Researcher: How does a small helical protein cover a surface where exposed hydrophobic side chains lie among polar and charged ones? That is the problem at this site, which spans strands and a helical stretch of the galectin from Coprinopsis marcescibilis.

The target is: MFILLTANQVSQLGQDFTNENILLVQSPKITLTDTQAWTDFNLLSASENVLLLISIRPKDNTIVFNSRTAGGPWGPEERVPLAGQLEGNTPSIAIYDHGDRYQILLNLKTVLYYNKRLLESGVAFGYDQDETSDVAFGNTLALDVYDSLADIIPRLSGSN

The starting minibinder is: DDIEERVELVLKLYYIFEKYKDSPEFDRYLDRFLEEIKRRNPKIYEEFKKYVEQVREIVRRRRQ

Predicted structure:
């Protein structure tokens, strides 16, 4: 499936995001600077739990990963350096669901294998930015969801 | 494991297609992609050869 994400909105996937599925977010070229506080991507369950947060924090030169139940506290953070990630003309964020963990890729390179803390399927995807700081990403991003790796190839024929 | 590498490689093939599909050098980029797979992980080479052949056909039809 394909949808456009809008900043500071939650988009329904229209299908479950579960084992063997791939989610791909693509952006036009961005410039990351230390005046940008955060941009958050959230994979959400039907219970509104955050199954996976990916928080891009240029001010702190860090990417933060976490989970929580709806209304609950965040769990312990997992962190990787932001430095050099997401450079290029078409930066991308991908998530592959292995069943027991997410494989998270920035610009096609794996940065983290995140063990699932909540075992639900994803049904929605949030894209949020700190409106009180400079923003790193544009108002609209492309989102694709594929049922499997093999599904990516035949869908290329529909591409411009 | 092979699945983790397959994830990266399929997405890389997607990227090669999106970036270079209109380039006269497109087939050369696909050839380099396959040669690297053959060198680094020959076990999955035949699978990715099939994917690359599908991508060549998609581009061939696009140019017609």
């Amino acid at each position: 499936m394909f949808i456009l994400l809008t900043a500071n909105q939650v988009s329904q996937l229209g299908q479950d995001f579960t084992n063997e599925n791939i989610l791909l977010v693509q952006s036009p070229k961005i410039t990351l600077t230390d005046t940008q506080a955060w941009t958050d991507f959230n994979l959400l369950s039907a219970s509104e739990n955050v199954l996976l947060l990916i928080s891009i924090r240029p001010k702190d030169n860090t990417i933060v990963f976490n989970s929580r139940t709806a209304g609950g506290p965040w769990g312990p953070e997992e962190r990787v350096p932001l430095a050099g990630q997401l450079e290029g003309n078409t930066p991308s964020i991908a998530i592959y669901d292995h069943g027991d963990r997410y494989q998270i890729l920035l610009n096609l390179k794996t940065v983290l294998y995140y063990n699932k803390r909540l075992l639900e399927s994803g049904v929605a995807f949030g894209y949020d930015q700190d409106e009180t700081s400079d923003v790193a990403f544009g108002n609209t991003l492309a989102l694709d969801v594929y049922d499997s790796l093999a599904d990516i190839i035949p869908r290329l024929s529909g591409s411009n | 494991d092979d699945i983790e590498e397959r994830v990266e490689l399929v997405l890389k093939l997607y990227y090669i297609f999106e970036k270079y599909k209109d380039s006269p050098e497109f087939d050369r980029y696909l050839d380099r992609f396959l040669e690297e797979i053959k060198r680094r992980n020959p076990k999955i080479y035949e699978e990715f050869k099939k994917y690359v052949e599908q991508v060549r056909e998609i581009v061939r039809r696009r140019r017609q």

Modeller: Every structure and binding outcome here is computed, and none is measured. Binder helix 1 crosses the target's strands near Tyr96, Gln103 and Leu105, then joins binder helix 3 around target Ile153 and Leu156. Each variant mutates the incumbent, the best binder so far.

Researcher: If we introduce E8R, E18N and K21R, should we expect improvement?

Modeller: No, expect a large decline. Binder Glu8 hydrogen-bonds to the side chain and backbone of target Thr110, while arginine only grazes nearby leucines, probably because it cannot replace a hydrogen-bond acceptor. Position 18 also loses its bond to target Ser159, so E8R cannot take sole blame.

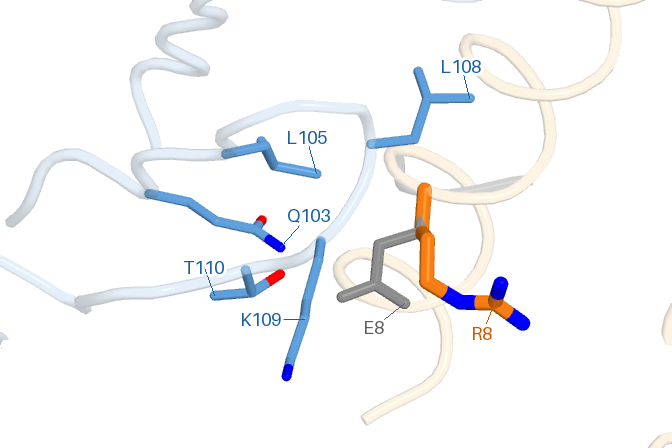
E8R near target Leu105 and Thr110, with the old side chain gray, the new orange and target residues blue. Dashes in these pictures mark polar contacts in a single prediction; the discussion ignores those that don't recur across predictions.

Researcher: True or false: V7I, Y51L and I58L together would outperform the incumbent.

Modeller: False, they are predicted to underperform badly. Binder Val7 nestles among target Tyr96, Gln103, Leu105 and Leu149, while binder Tyr51 and Ile58 meet the target's helical stretch. Shape may matter beyond hydrophobicity, but the variant has no reliable placement to examine.

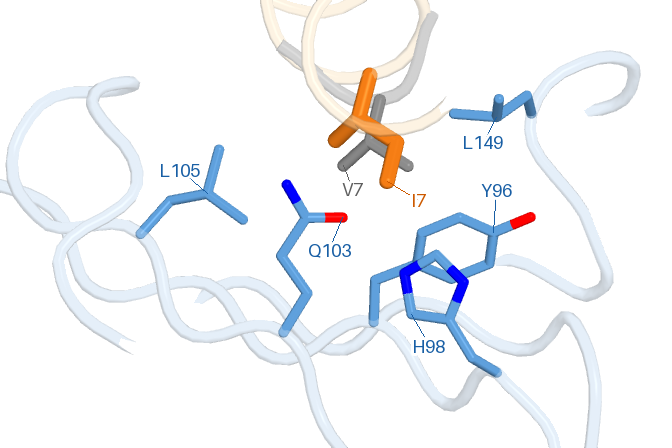
V7I near target Tyr96, Gln103, Leu105 and Leu149.

Researcher: Where does the variant with E4D, K12Q and L13E stand?

Modeller: Far behind in the predictions, with no trustworthy bound structure. It shortens binder Glu4, which pairs with target Arg101, and puts a charge where binder Leu13 covers target Ile153. Burying that carboxylate could be costly.

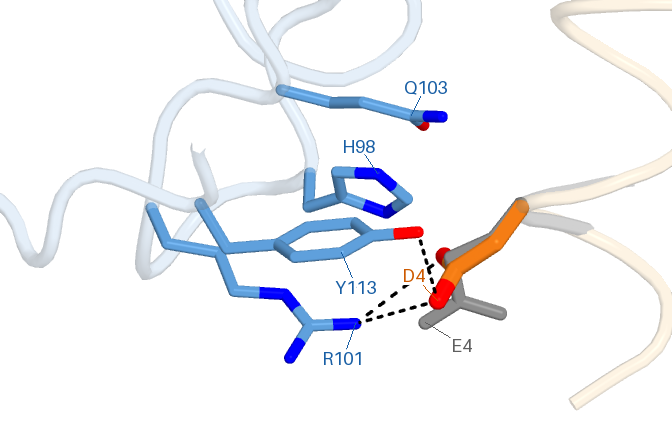
E4D near target His98, Arg101, Gln103 and Tyr113.

Researcher: What happens to binding with E4P, Y14R and R62K?

Modeller: It is predicted to go up, and this becomes the incumbent. Like the tyrosine, binder Arg14 touches target Leu24 and Ile152 and hydrogen-bonds to Gln26, but it adds a bond to Tyr146 and a salt bridge with Asp144. A hydrocarbon stem with a charged tip seems suited to this mixed patch. Binder Pro4 gives up the salt bridge to target Arg101 but keeps the backbone bond to Gln103, and binder Lys62 bonds to the target backbone at Ser157 and Ser159 instead of Asn160. The contributions cannot be separated.

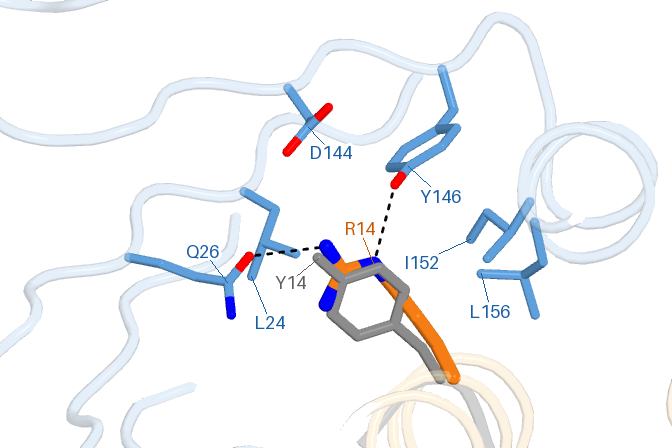
Y14R near target Leu24, Gln26, Asp144 and Tyr146.

Researcher: Should we expect improvement from adding I3K, R6K and Q54M?

Modeller: Yes, improvement is expected, and all three are carried forward. Binder Lys3 stays against target Tyr96 and His98 and adds a hydrogen bond to Tyr96. On helix 3, Met54 extends its contact from target Ile153 to Pro154, plausibly a better nonpolar match than glutamine. Binder position 6 still only brushes target Leu149.

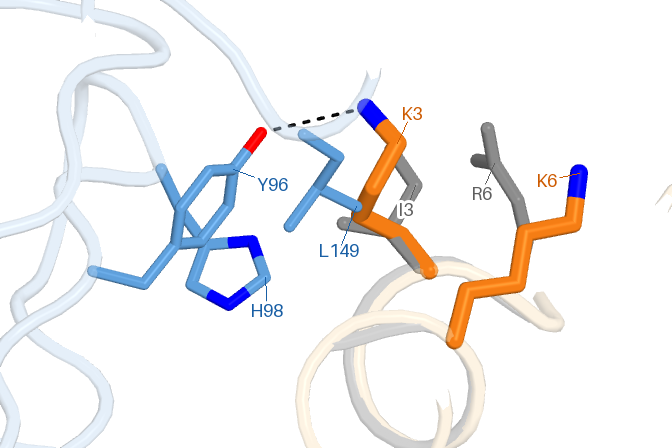
I3K and R6K near target Tyr96, His98 and Leu149.

Researcher: True or false: V10I, F26I and I44L would beat this incumbent.

Modeller: False, a tie is predicted, so the incumbent stays. Binder Ile10 adds target Leu149 to its contacts with Ile152 and Ile153, without evident benefit. The other two positions make no lasting target contact.

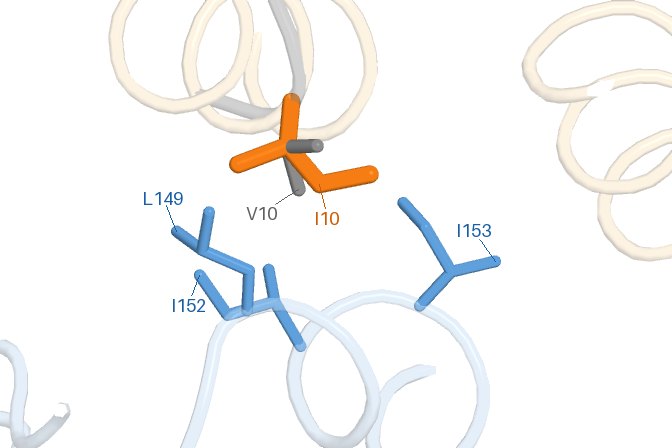
V10I near target Leu149, Ile152 and Ile153.

Researcher: Where do K6S, L13F and V55F leave the binder?

Modeller: Far behind, as modelled. Binder Phe13 still meets target Ile153, and binder Phe55 reaches beyond it to Leu156 and Ser157, but binder Lys3 and Pro4 lose target His98. The added bulk may disturb how helix 1 sits.

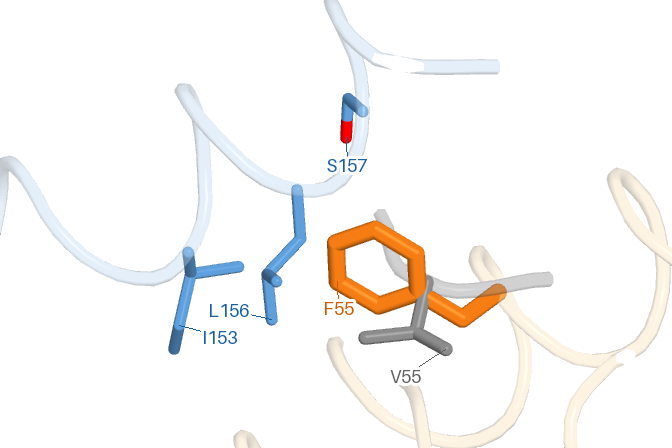
V55F near target Ile153, Leu156 and Ser157.

Researcher: What happens with K6N, F17H and M54F?

Modeller: Predicted binding drops sharply. Binder His17 keeps target Leu156 and binder Phe54 adds target Ser157, yet the distant binder Lys3 loses target Tyr96 and His98. The local contacts do not explain the drop.

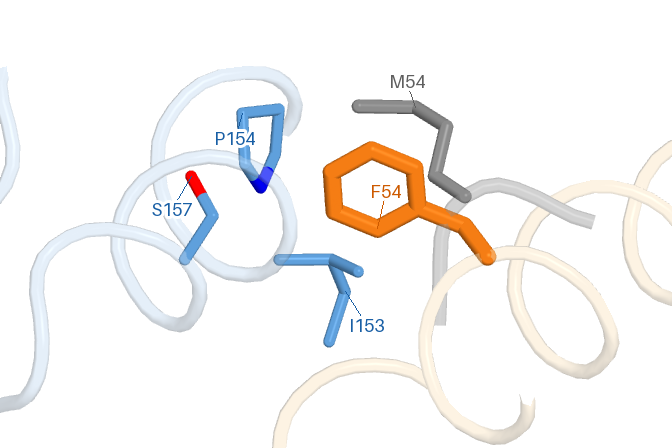
M54F near target Ile153, Pro154 and Ser157.

Researcher: Should L13Y, E18M and I58Y improve the binder?

Modeller: No, expect a steep decline. Binder Tyr13 and Met18 gain contact with target Leu156, but position 58 loses it, and binder Met54 and Val55 leave target Ile153. The larger rings may prop helix 3 away.

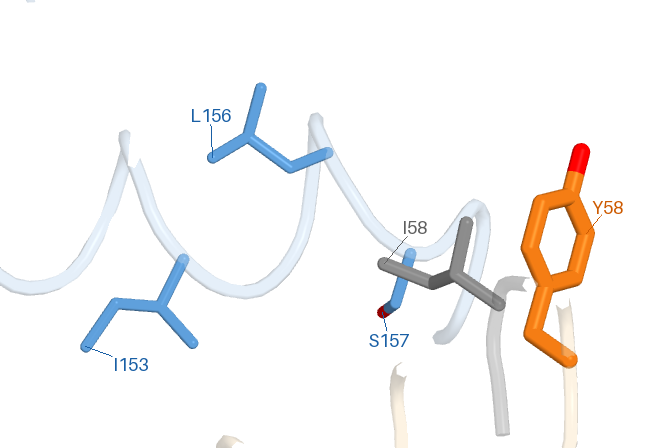
I58Y near target Ile153, Leu156 and Ser157.

Researcher: True or false: V10A, L11Y and K21E would outperform the incumbent.

Modeller: False, the prediction is much worse. Where binder Leu11 makes only light contact, tyrosine presses in and hydrogen-bonds to target Tyr146. However, the binder shifts, its Lys3 leaves target Tyr96 and His98, and its Glu21 finds no steady partner. Accommodating the ring may force that shift.

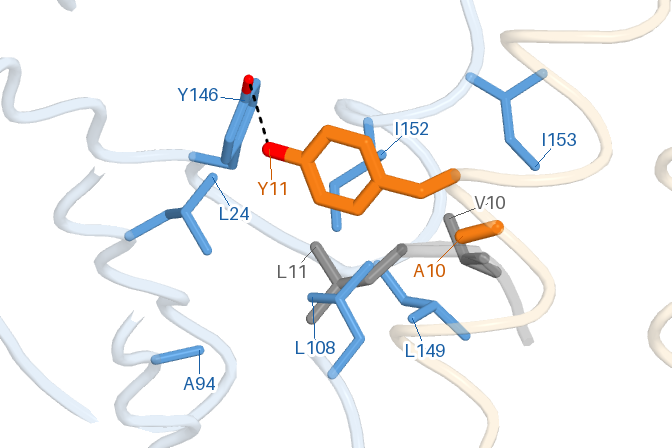
L11Y and V10A near target Leu24, Tyr146 and Ile152.

Researcher: Where does the variant with P4W, V7Y and E8F stand?

Modeller: It is predicted to trail far behind, and its placement is uncertain. Three aromatics probably crowd the target's strands, and phenylalanine cannot reproduce binder Glu8's hydrogen bonds to target Thr110.

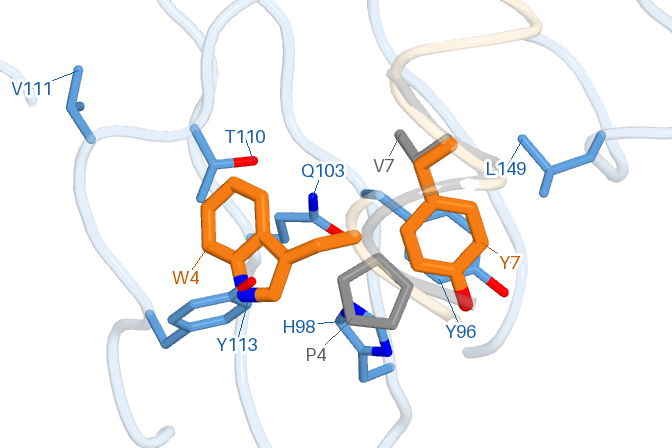
V7Y and P4W laid onto the earlier design's pose, near target Tyr96, His98 and Tyr113.

Researcher: What happens to binding with K3T, V10I and E18K?

Modeller: It is expected to stay put. Binder Thr3 keeps target Tyr96 and His98 without the hydrogen bond, binder Ile10 matches valine's contacts, and binder Lys18 gains a bond to target Ser159. These changes may cancel, or each may matter little.

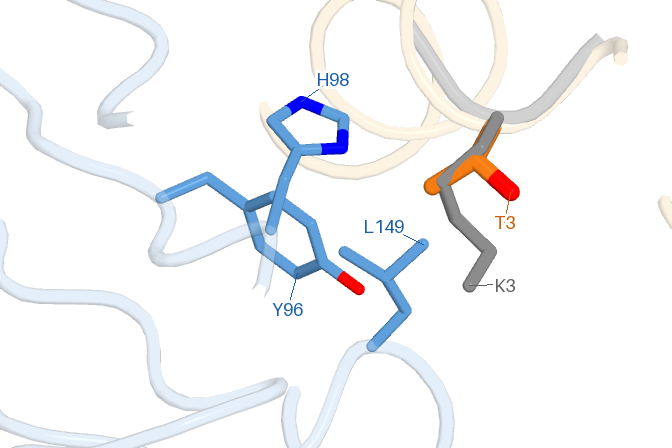
K3T near target Tyr96, His98 and Leu149.

Researcher: If we introduce K12R, Y15L and V55H, should we expect improvement?

Modeller: No, expect a decline. Binder Arg12 and Leu15 both lie against target Leu108. Binder His55 gains a hydrogen bond to target Ser157, but neighbouring Met54 loses target Ile153 and Pro154, so histidine may be displacing useful nonpolar contact.

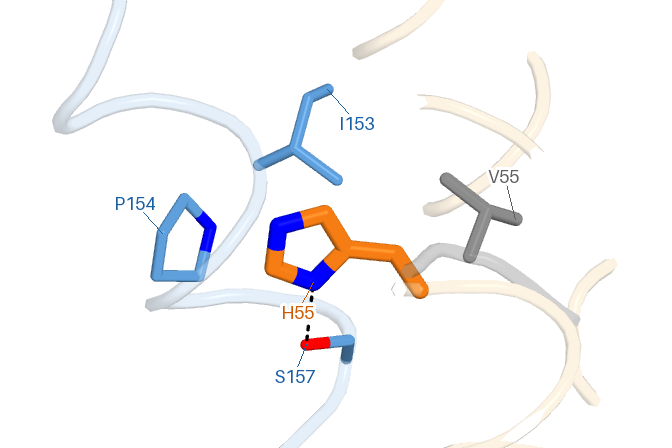
V55H near target Ile153, Pro154 and Ser157.

Researcher: True or false: K3F, L11I and K21M would beat the incumbent.

Modeller: False, they are predicted to fall far short. Binder Phe3 gains target Leu149 but loses the bond to Tyr96, and binder Pro4 leaves target His98. Binder Ile11 settles against target Leu108, while position 21 loses its faint contacts. No single cause stands out.

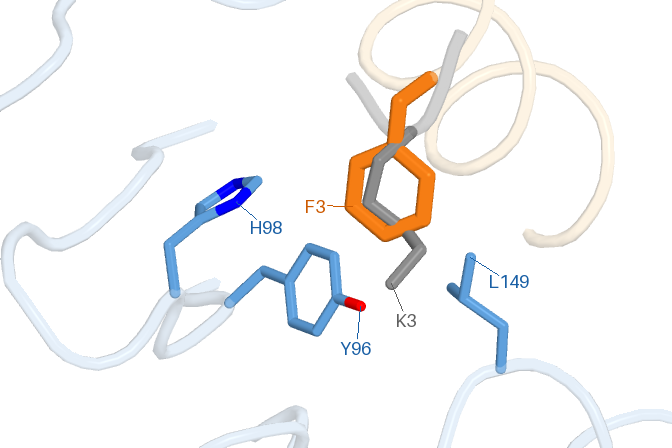
K3F near target Tyr96, His98 and Leu149.

Researcher: Where do F17Y, V55I and I58W place the binder?

Modeller: Behind, by prediction. Binder Tyr17 adds a hydrogen bond to the backbone of target Leu156, and binder Ile55 moves onto that leucine. But binder Trp58 loses it, and binder Met54 loses target Ile153 and Pro154, again suggesting crowding along helix 3.

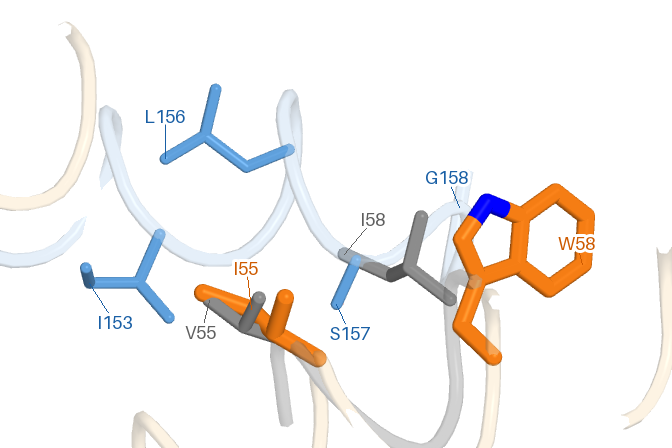
I58W and V55I near target Ile153, Leu156 and Ser157.

Researcher: What happens with R14E, M54Q and K62R?

Modeller: Modelled binding goes down. Binder Glu14 loses the bonds to target Gln26, Tyr146 and Asp144, and that aspartate probably repels it. Binder Gln54 also loses target Pro154, while binder Arg62 keeps the bond to target Ser159. This supports a role for Arg14 without isolating it.

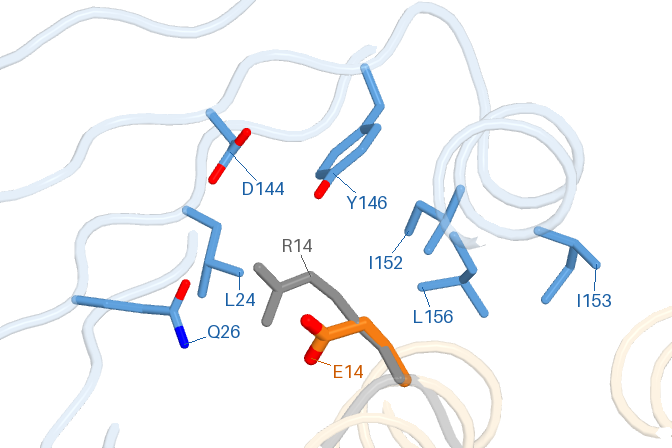
R14E near target Gln26, Asp144 and Tyr146.

Researcher: Should we expect a gain from L13M, F17N and Y51F?

Modeller: No, expect a decline. Binder Met13 and Asn17 keep their partners, though polar asparagine is presumably a poorer cover for target Leu156. Binder Phe51 loses target Ala150, and binder Val10 and Val55 lose target Ile153.

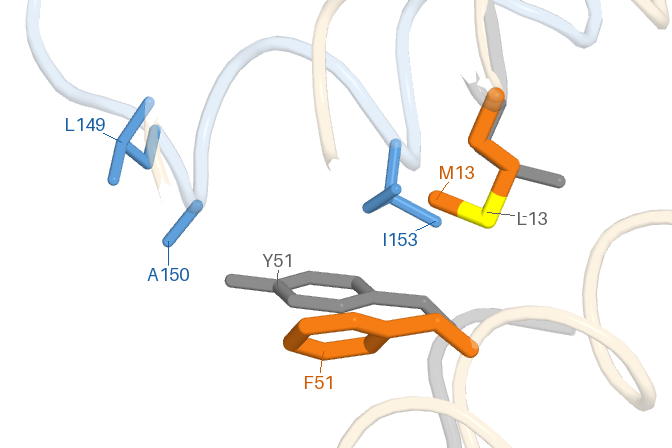
Y51F and L13M near target Leu149, Ala150 and Ile153.

Researcher: True or false: K3L, K12M and K62Y would outperform the incumbent.

Modeller: False, they are expected to underperform. Binder Leu3 leaves target Tyr96 and His98, and binder Pro4 and Val7 lose contacts too, which may outweigh Met12 settling against target Leu108. Binder Tyr62 trades a bond to target Ser159 for contact with Asn160.

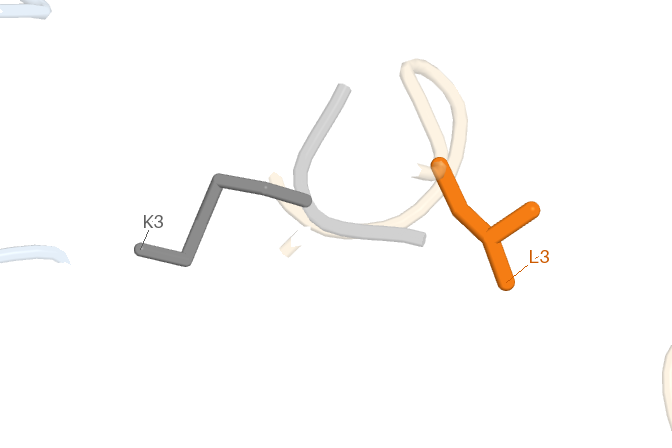
K3L with the old binder laid onto the new pose, and no target residue close enough to draw.

Researcher: Where does the variant with K6Q, E18D and K62L stand?

Modeller: Level with the incumbent in the predictions. Binder positions 6 and 18 remain peripheral, Leu62 loses the backbone bond to target Ser159, and binder Lys3 loses its bond to target Tyr96. Neither bond appears essential.

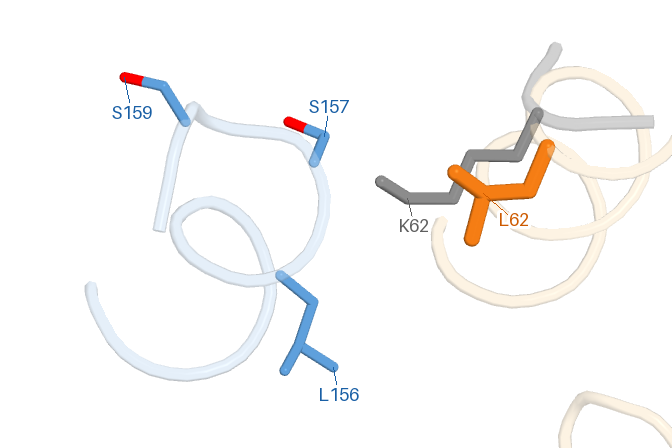
K62L near target Leu156, Ser157 and Ser159.

Researcher: Which design is best overall?

Modeller: The one carrying E4P, Y14R and R62K, followed by I3K, R6K and Q54M. It is predicted to bind better than the start, with a confidently modelled interface.

Its sequence is: DDKPEKVELVLKLRYIFEKYKDSPEFDRYLDRFLEEIKRRNPKIYEEFKKYVEMVREIVRRKRQ

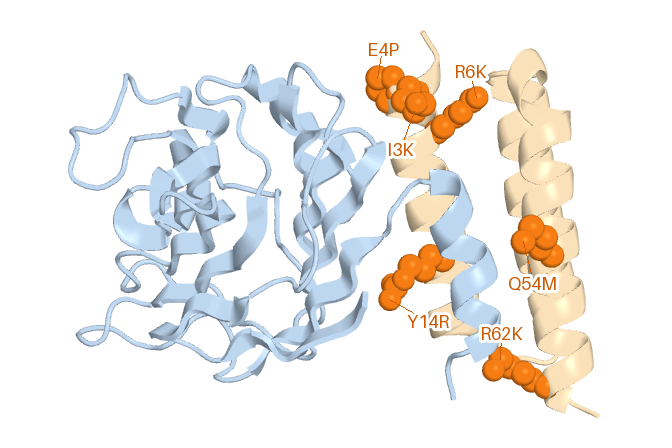
The final complex, with the target pale blue, the binder pale orange and side chains that differ from the start as orange spheres.

Researcher: What does this target want from a binder?

Modeller: Since mutations come in groups, each preference is an inference. Along helix 1, the predictions favor a residue at position 3 that stays against target Tyr96 and His98, as lysine or threonine can, followed by compact Pro4 and Val7. They favor an acceptor at binder position 8 for target Thr110, and arginine at 14 for target Gln26, Asp144 and Tyr146.

Around target Ile153, Pro154 and Leu156, they favor a fitted, largely nonpolar surface: binder valine or isoleucine at 10, with Leu13, Phe17, Tyr51, Met54, Val55 and Ile58. Binder positions 6, 18 and 62 tolerate some variety.

The predictions argue against charge reversal at binder positions 8 and 14, charge at 13, and rings at 7, 11, 13, 55 and 58. Here a larger side chain often gains a local contact while the binder loses others elsewhere.